The target is a DUF4286 domain-containing protein: MIIYNVTINIDDSVHDKWVNWMKTKHIDDVLATGLFHKAKMIKVLVEEEMGGTTYSIQYFTDSKQKLEDYYTYHAPRLREEGARMFGDKMLAFRTELEVLDEFFTRKN

The starting antibody Fv, numbered sequentially along each chain: VH: EVQLVQSGAEVKKPGSSVKVSCKASGGSISIFFISWVRQAPGQGLEWMGVIFTIFGAHNYAQKFQGRVTITADESTSTAYMELSSLRSEDTAVYYCARVVFRPLPSDSWGQGTLVTVSS VL: NFMLTQPHSVSESPGKTVTISCTRSSGGGEVRKFQWYQQRPGSAPTTVIYEDDSRPSGVPDRFSGSIDSSSNSASLTISGLKTEDEADYYCQSIENDLAEEVFGGGTKLTVL

Structure prediction before any mutation:
């Protein structure tokens, strides 16, 4: 299981517009590529010296090849839309993560 | 006021790697955007990449993809830039800088680290 | 991605005013801001303008920044030129989606 993680700092002046756009359009557009089967939108609970609010958007896929296909065929247009709308008030950073295992509390 | 102090000058052979450190004080490295910029002798500024320490999120310039690795150690408030497969063209002063995207009182640049690649 | 174009060099006499241009090849408009850096020989760069027209604390008010959205460009203006202003000047802008910094080629300011 591979996670395509996008860490975003969003300026207060565009925050509500950005959250609405993410929840109602952009995440669905990424999932509509068929290359990811799940997404999580996570607020990062840290104190920000630079201001704004930090989020993590995690897209789940079962293969590295699907992630490479996303970068090649879809990412340029999907990234450009957000950049045009929000400019330097939206700062996006990326890393790839692998899920090694999941552990759960035992039932008694 | 974040202050950035870089590691000392290095002389390297072609094909080797270099790892430059950048220690921050006056703030938490875990939140800061740390960029790496180099300047070859007599040349302009060239961006190499940036790290935002949350989840190790980073972006690298396409020119350096596959050769550069930028990391951070929160416990020591230190960022690192490692450049592999060094060539003579990689001779430059390497700077770390705190990126200013919002109205912060000041940017901080490290003092620079000269890396010389010679046969 | 975009490129930033600056004149290679400019010169002017002490006490006069100089303007250094920076043109972005595409994109950004008014939502992608410009920064300006001063670099004296042998020193690290320092910020003289951020977010198009803002000065950091300690930067004299004779340094000013402006933009022209119709030409996708920024200008650094230095009035009352002093010999200490002789330096290289770089404009910079950010591709926000990748947090990618783009520098202009730099302008050598000579104060004659």
């Amino acid at each position: 299981m591979i996670i395509y993680n996008v860490t975003i700092n969003i300026d207060d002046s565009v925050h509500d517009k950005w959250v609405n756009w993410m929840k109602t359009k952009h995440i669905d557009d990424v999932l509509a590529t068929g290359l990811f089967h799940k997404a999580k939108m996570i607020k990062v609970l840290v104190e920000e010296e630079m201001g704004g609010t930090t989020y993590s958007i995690q897209y789940f896929t079962d293969s590295k090849q699907k992630l490479e296909d996303y970068y090649t065929y879809h990412a340029p247009r999907l990234r450009e839309e957000g950049a045009r709308m929000f400019g330097d008030k939206m700062l996006a950073f990326r890393t790839e993560l692998e899920v090694l295992d999941e552990f759960f509390t035992r039932k008694n | 006021e974040v202050q950035l102090v870089q590691s000392g000058a290095e002389v390297k052979k072609p094909g080797s790697s270099v790892k430059v450190s950048c220690k921050a004080s006056g703030g938490s490295i875990s939140i800061f955007f740390i960029s790496w910029v180099r300047q070859a002798p007599g040349q302009g500024l060239e961006w190499m990449g940036v790290i935002f320490t949350i989840f190790g999120a980073h972006n690298y310039a396409q020119k350096f993809q596959g050769r550069v690795t930028i990391t951070a150690d929160e416990s020591t408030s230190t960022a690192y830039m490692e450049l592999s497969s060094l060539r003579s063209e990689d001779t430059a002063v390497y700077y770390c800088a705190r990126v200013v995207f919002r109205p912060l009182p000041s940017d901080s640049w490290g003092q620079g680290t000269l890396v010389t690649v010679s046969s | 991605n975009f490129m930033l174009t600056q004149p290679h060099s400019v010169s002017e006499s002490p006490g006069k005013t100089v303007t250094i241009s920076c043109t972005r090849s595409s994109g950004g408009g008014e939502v992608r801001k410009f920064q300006w850096y001063q670099q004296r020989p042998g020193s690290a760069p320092t910020t003289v303008i951020y977010e198009d027209d803002s000065r950091p604390s300690g930067v004299p008010d004779r340094f000013s920044g402006s933009i022209d959205s119709s030409s996708n460009s920024a200008s650094l203006t230095i009035s009352g030129l002093k010999t200490e202003d002789e330096a290289d000047y770089y404009c910079q802008s950010i591709e926000n989606d990748l947090a990618e910094e783009v520098f202009g080629g730099g302008t050598k300011l000579t104060v004659l």

All structures and outcomes here come from comparing computed models, and none is measured.

## Design 1

Which way does binding move with heavy isoleucine 31 to arginine, heavy phenylalanine 52 to asparagine and light aspartate 97 to threonine?

Predicted binding falls, so the starting antibody remains the working design. There, heavy Phe52 rests against target Thr7, Thr54 and Phe93, and light Asp97 forms a salt bridge with target Arg94. Removing the ring and the charge may cost these contacts, but the variant cannot be placed reliably.

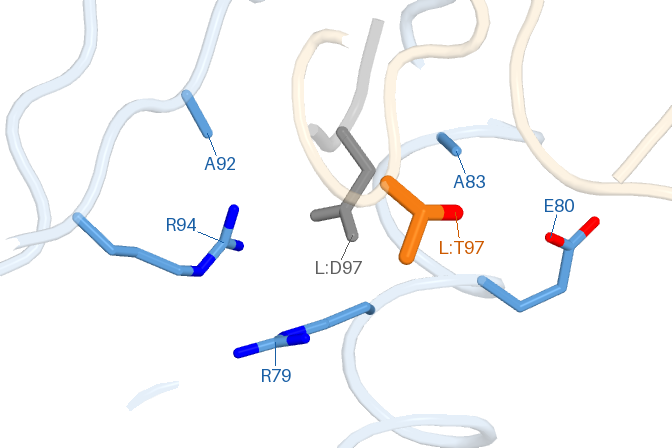
Light aspartate 97 to threonine, overlaid on the earlier pose, with the old side chain gray, the new one orange and target residues including Arg79 and Arg94 blue. Here and below, any dashes link polar atoms that lie close in one sampled model; the text counts only contacts that most of the models share.

## Design 2

What is the effect of heavy phenylalanine 32 to methionine, phenylalanine 52 to tyrosine and arginine 98 to tyrosine, with light arginine 32 to leucine?

Binding is predicted to suffer. Heavy Arg98 pairs with target Glu49 in the working design, and neutral tyrosine cannot replace that salt bridge. With four changes and an uncertain pose, this is only one possible cause.

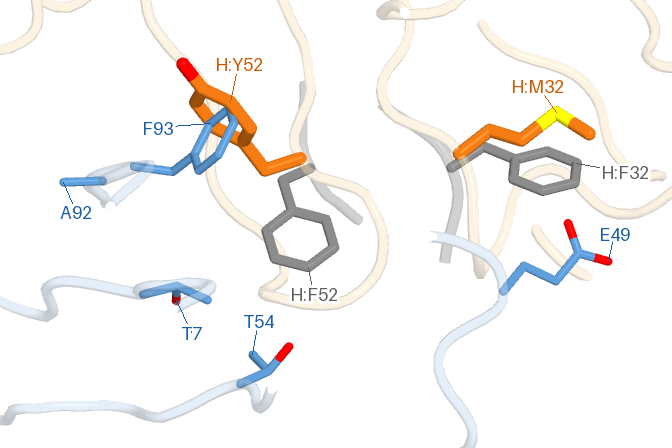
Heavy phenylalanine 52 to tyrosine and phenylalanine 32 to methionine, overlaid on the earlier pose near target Thr7, Glu49 and Phe93.

## Design 3

Do light asparagine 96 to leucine and aspartate 97 to threonine improve the fit to the target?

No, predicted binding is about the same, and neither change is kept. Light Leu96 still touches target Gly87 and Asp88 but loses the hydrogen bonds to the target backbone. Light Thr97 stays against target Arg79 and lets go of Arg94. These polar contacts appear dispensable here.

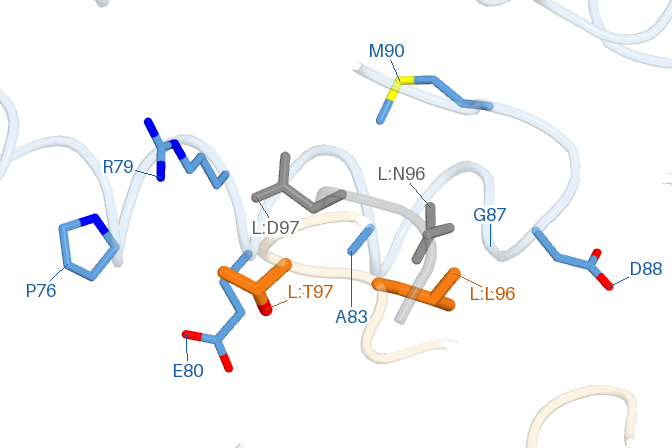
Light asparagine 96 to leucine and aspartate 97 to threonine, beside target Arg79, Gly87 and Asp88.

## Design 4

How does binding shift with heavy phenylalanine 33 to histidine, heavy isoleucine 54 to glutamate and light asparagine 96 to leucine?

Modelled binding deteriorates. In the working design, heavy Phe33 covers target Met50, Leu91 and Phe93, while heavy Ile54 meets target Thr7 and Val44. Polar replacements may suit these largely oily surfaces poorly, though no dependable pose shows where they sit.

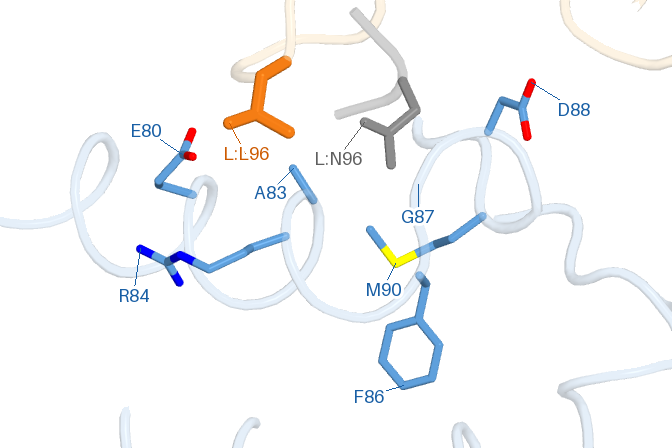
Light asparagine 96 to leucine, overlaid on the earlier pose near target Gly87, Asp88 and Met90.

## Design 5

What follows from heavy phenylalanine 33 to isoleucine, phenylalanine 52 to arginine and isoleucine 54 to alanine?

The predicted effect is unfavourable. Heavy Arg52 would bring a charge beside target Phe93, and heavy Ala54 would have less reach toward target Val44. Both explanations are tentative because the variant's placement is unclear.

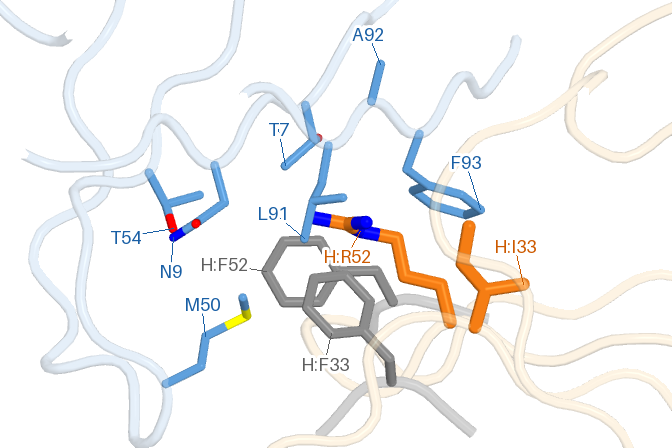
Heavy phenylalanine 52 to arginine and phenylalanine 33 to isoleucine, with target Thr7, Met50 and Phe93.

## Design 6

Do heavy phenylalanine 33 to isoleucine and light leucine 98 to aspartate make a better match for the target?

Yes, predicted binding improves, and both changes enter the working design. Heavy Ile33 keeps hydrophobic contact with target Met50 and Phe93, though not Leu91. Light Asp98 trades leucine's contact with target Arg79 for a salt bridge to Arg94. That charge pair may outweigh the hydrogen bonds lost at light Val31 and Asn96, but neither change is tested alone.

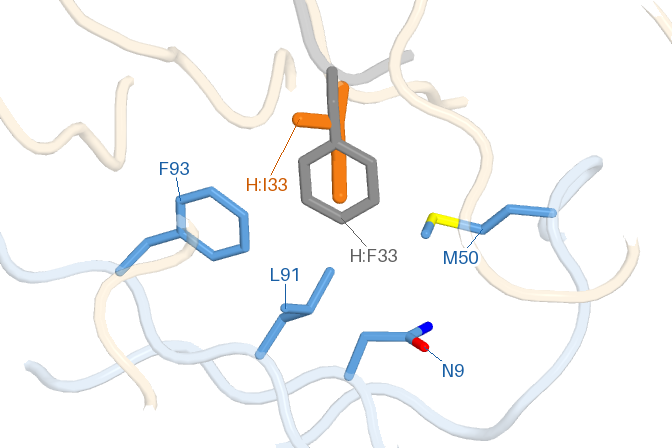
Heavy phenylalanine 33 to isoleucine, among target Met50, Leu91 and Phe93.

## Design 7

In which direction do heavy isoleucine 31 to tyrosine, isoleucine 51 to phenylalanine and asparagine 59 to aspartate take binding?

Predicted binding drops sharply. Heavy Ile31 normally lies against target Val46 and Glu48, and heavy Asn59 hydrogen-bonds to the backbone of target Ala92. Aspartate lacks asparagine's side-chain donor, and the new rings may crowd the loops, but the pose is too uncertain to tell.

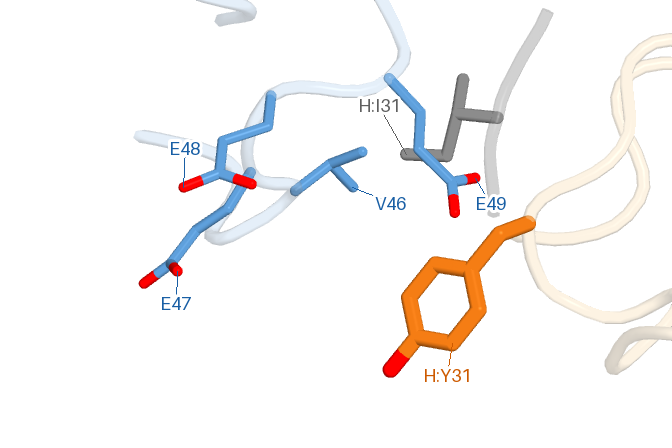
Heavy isoleucine 31 to tyrosine, near target Val46, Glu48 and Glu49.

## Design 8

How is binding affected by heavy phenylalanine 55 to valine, heavy alanine 57 to leucine and light aspartate 97 to threonine?

It is predicted to suffer greatly. Before the changes, heavy Phe55 touches target Val44, heavy Ala57 sits against target Phe93, and light Asp97 pairs with target Arg94. No reliable pose emerges. Since design 3 tolerates light Thr97, suspicion leans toward lost bulk at heavy 55 or crowding at heavy 57.

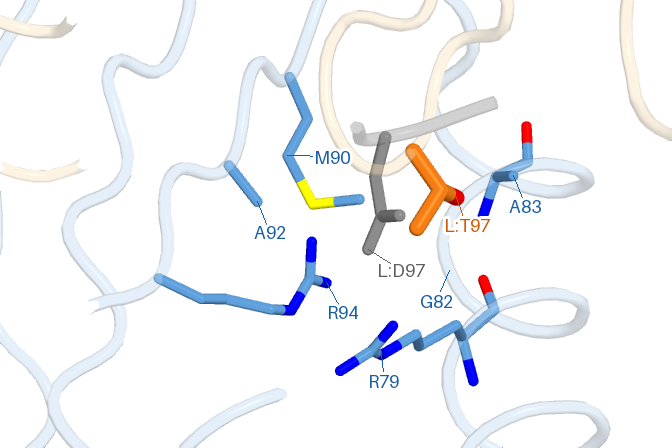
Light aspartate 97 to threonine, overlaid on the earlier pose near target Met90, Ala92 and Arg94.

## Design 9

Do heavy phenylalanine 101 to valine and light valine 31 to asparagine improve complementarity?

No, modelled binding worsens. Heavy Phe101 spans target Asn9, Met50 and Leu91, whereas valine reaches only Leu91. Light Asn31 exchanges contact with target Gly87 for contact with Phe86 and hydrogen bonds to the backbone of Met85 and Asp88. These gains may be too little to offset the missing ring.

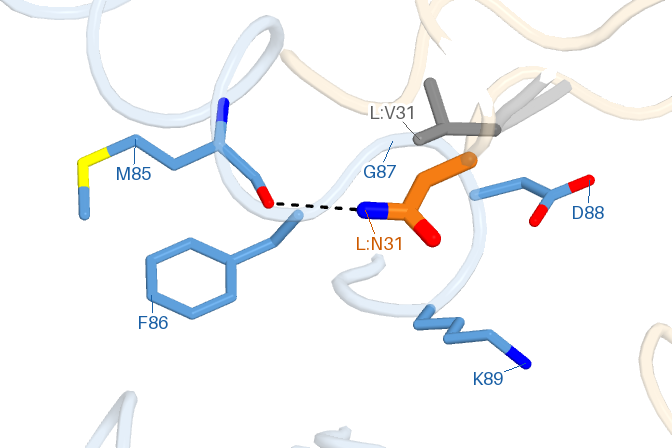
Light valine 31 to asparagine, beside target Met85, Phe86, Gly87 and Asp88.

## Design 10

Where does binding go with heavy asparagine 59 to glutamine, light isoleucine 94 to phenylalanine and light aspartate 97 to tryptophan?

It falls steeply in the prediction. Heavy Asn59 and light Asp97 both bond to the backbone of target Ala92 in the working design, and light Ile94 grazes target Leu91. Three larger side chains may overfill this region, although there is no trustworthy pose to confirm it.

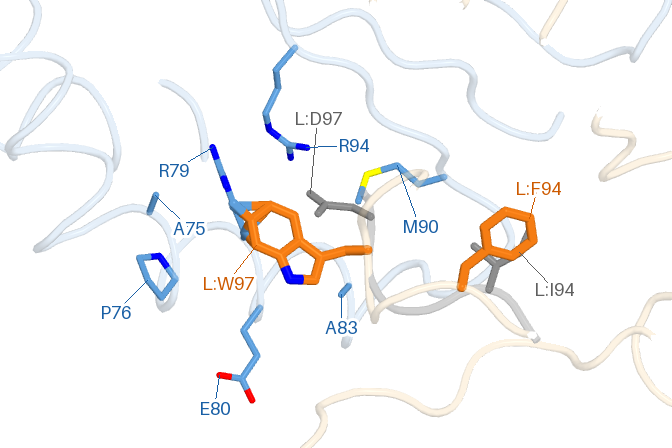
Light aspartate 97 to tryptophan and isoleucine 94 to phenylalanine, with target Arg79, Met90 and Arg94.

## Design 11

What comes of heavy isoleucine 31 to arginine, isoleucine 54 to alanine and histidine 58 to threonine, with light aspartate 97 to threonine?

Binding is expected to weaken. Heavy Arg31 loses isoleucine's close fit with target Val46 and Glu48, and only skims the nearby glutamates despite its opposite charge. Heavy Ala54 hardly reaches target Val44, and heavy 58 remains peripheral. Light Thr97 touches target Ala83 but gives up the Arg94 salt bridge. Several small losses may add up.

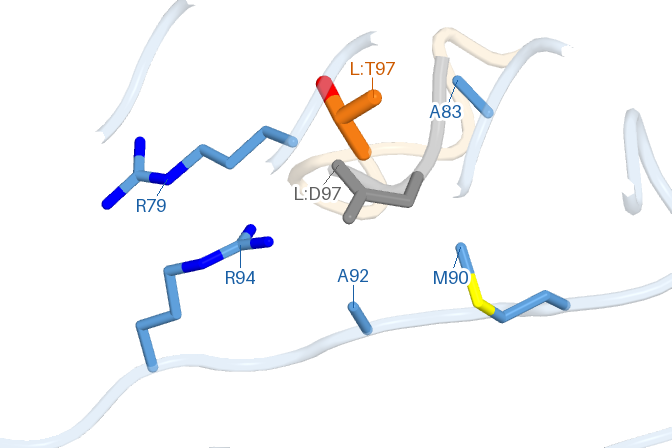
Light aspartate 97 to threonine, beside target Ala83, Ala92 and Arg94.

## Design 12

Is the fit better with heavy proline 103 to valine, light isoleucine 94 to leucine and light aspartate 97 to phenylalanine?

Yes, computed binding improves, and all three changes are carried forward. Heavy Val103 settles against target Met50, which proline only brushes, while light 94 stays marginal. Light Phe97 gives up the salt bridge and lies against target Ala92 and Arg94. Elsewhere, heavy Phe101 reaches target Met90 and heavy Arg102 bonds to the target Met50 backbone, while heavy Asn59 loses its hydrogen bond. Added nonpolar contact plausibly outweighs the polar losses.

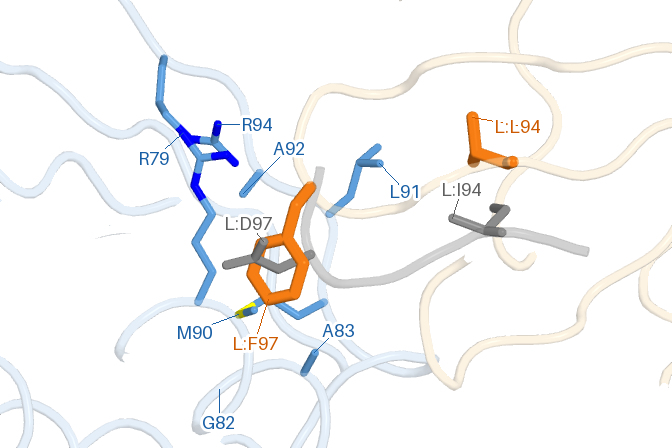
Light aspartate 97 to phenylalanine and isoleucine 94 to leucine, near target Leu91, Ala92 and Arg94.

## Design 13

Which way do heavy serine 106 to threonine and light asparagine 96 to aspartate move binding?

Predicted binding deteriorates severely. Light Asn96 hydrogen-bonds to the backbone of target Gly87, Met90 and Ala92, but aspartate merely grazes Ala83. Heavy 106 loses only a faint contact with target Glu49. Because design 3 tolerates leucine at light 96, the likelier problem is negative charge near the target's backbone carbonyls and Asp88.

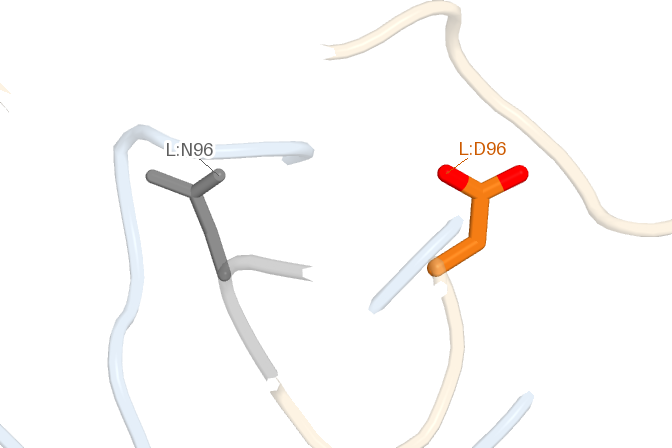
Light asparagine 96 to aspartate, with the old binder overlaid on the new pose.

## Design 14

What effect do heavy phenylalanine 52 to asparagine, heavy isoleucine 54 to alanine and light valine 31 to glycine have?

The modelled effect is unfavourable. Heavy Asn52 keeps target Phe93 but loses Thr7, heavy Ala54 leaves target Val44, and light Gly31 scarcely meets target Asp88. Light Arg32 gains hydrogen bonds as light Asn96 loses some. All three side chains shrink, so reduced packing is a reasonable explanation.

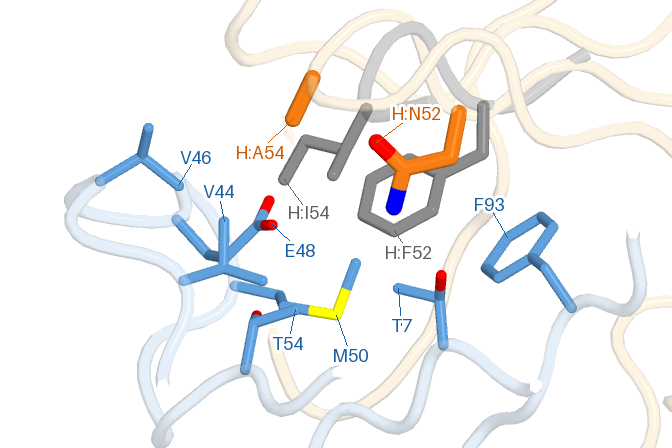
Heavy phenylalanine 52 to asparagine and isoleucine 54 to alanine, with target Thr7, Val44 and Phe93.

## Design 15

Does complementarity improve with heavy phenylalanine 52 to asparagine and histidine 58 to threonine, plus light glutamate 30 to aspartate and asparagine 96 to leucine?

Yes, predicted binding improves greatly, and all four changes join the working design. Heavy Asn52 again keeps only target Phe93, while heavy Thr58 and light Asp30 shed their predecessors' faint contacts. Light Leu96 loses the bonds to target Gly87 and Met90 but retains the backbone bond to Ala92. Heavy Phe55 gains target Thr95 and light Phe97 gains target Val6, as contacts with target Val44 and Glu48 lapse. The antibody may be settling differently, but the contacts do not explain so large a gain.

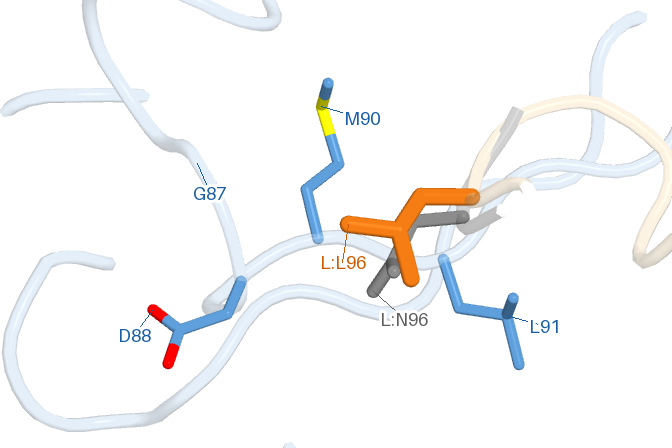
Light asparagine 96 to leucine, beside target Gly87, Asp88, Met90 and Leu91.

## Design 16

How does binding shift with heavy isoleucine 31 to leucine, heavy valine 103 to alanine and light phenylalanine 97 to leucine?

Predicted binding holds roughly level, so the working design stands. Heavy Leu31 swaps contact with target Val46 for a backbone bond to Glu49. Heavy Ala103 still meets target Met50, and light Leu97 keeps target Arg79, Ala92 and Arg94 while losing Val6. Smaller nonpolar side chains seem to preserve enough of the fit.

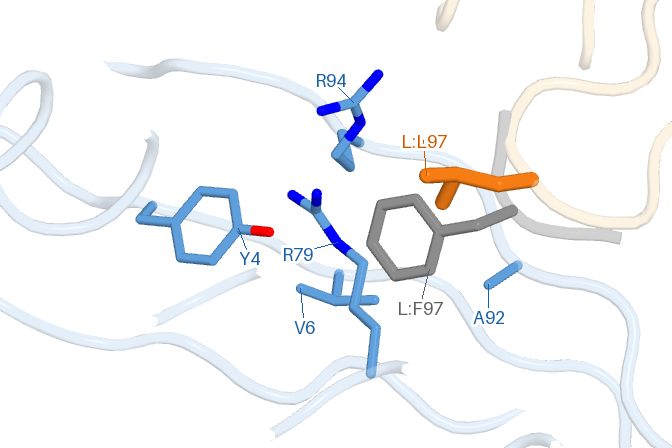
Light phenylalanine 97 to leucine, near target Val6, Arg79, Ala92 and Arg94.

## What the target wants

The best overall is design 15, predicted to bind far better than the start: VH: EVQLVQSGAEVKKPGSSVKVSCKASGGSISIFIISWVRQAPGQGLEWMGVINTIFGATNYAQKFQGRVTITADESTSTAYMELSSLRSEDTAVYYCARVVFRVLPSDSWGQGTLVTVSS VL: NFMLTQPHSVSESPGKTVTISCTRSSGGGDVRKFQWYQQRPGSAPTTVIYEDDSRPSGVPDRFSGSIDSSSNSASLTISGLKTEDEADYYCQSLELFDAEEVFGGGTKLTVL

It carries heavy Ile33, Asn52, Thr58 and Val103, with light Asp30, Leu94, Leu96, Phe97 and Asp98.

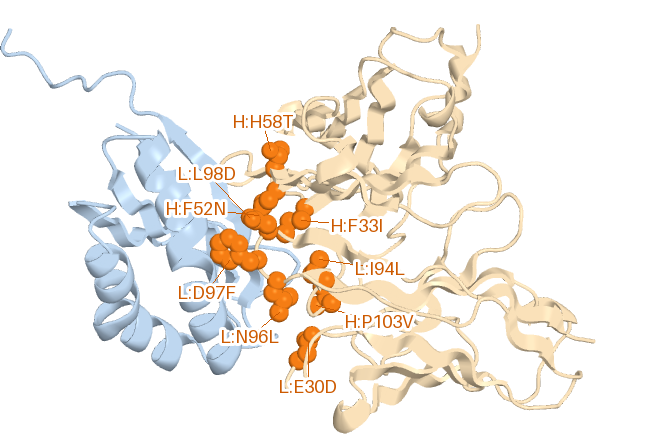
The final complex, with the target pale blue, the binder pale orange and side chains that differ from the start as orange spheres.

The predictions favour nonpolar cover over target Met50, Leu91 and Phe93, supplied largely by heavy Ile33, Phe101 and Val103, with alanines at heavy 57 and light 99. Beside target Arg94, they favour aspartate at light 98 and phenylalanine or leucine at light 97. Light 96 accepts neutral asparagine or leucine, whose backbone can bond to target Ala92. Positive side chains meet the target's acids: heavy Arg98 pairs with Glu49, heavy Arg102 with Asp11, and light Lys33 with Asp88, though the last two pairs are never varied.

Because every change comes in a group, the cautions are inferences. The predictions favour keeping heavy Ile54, Phe55, Asn59 and Phe101, and avoiding negative charge at light 96, positive charge at heavy 31 or 52, and several enlarged side chains at once around target Ala92.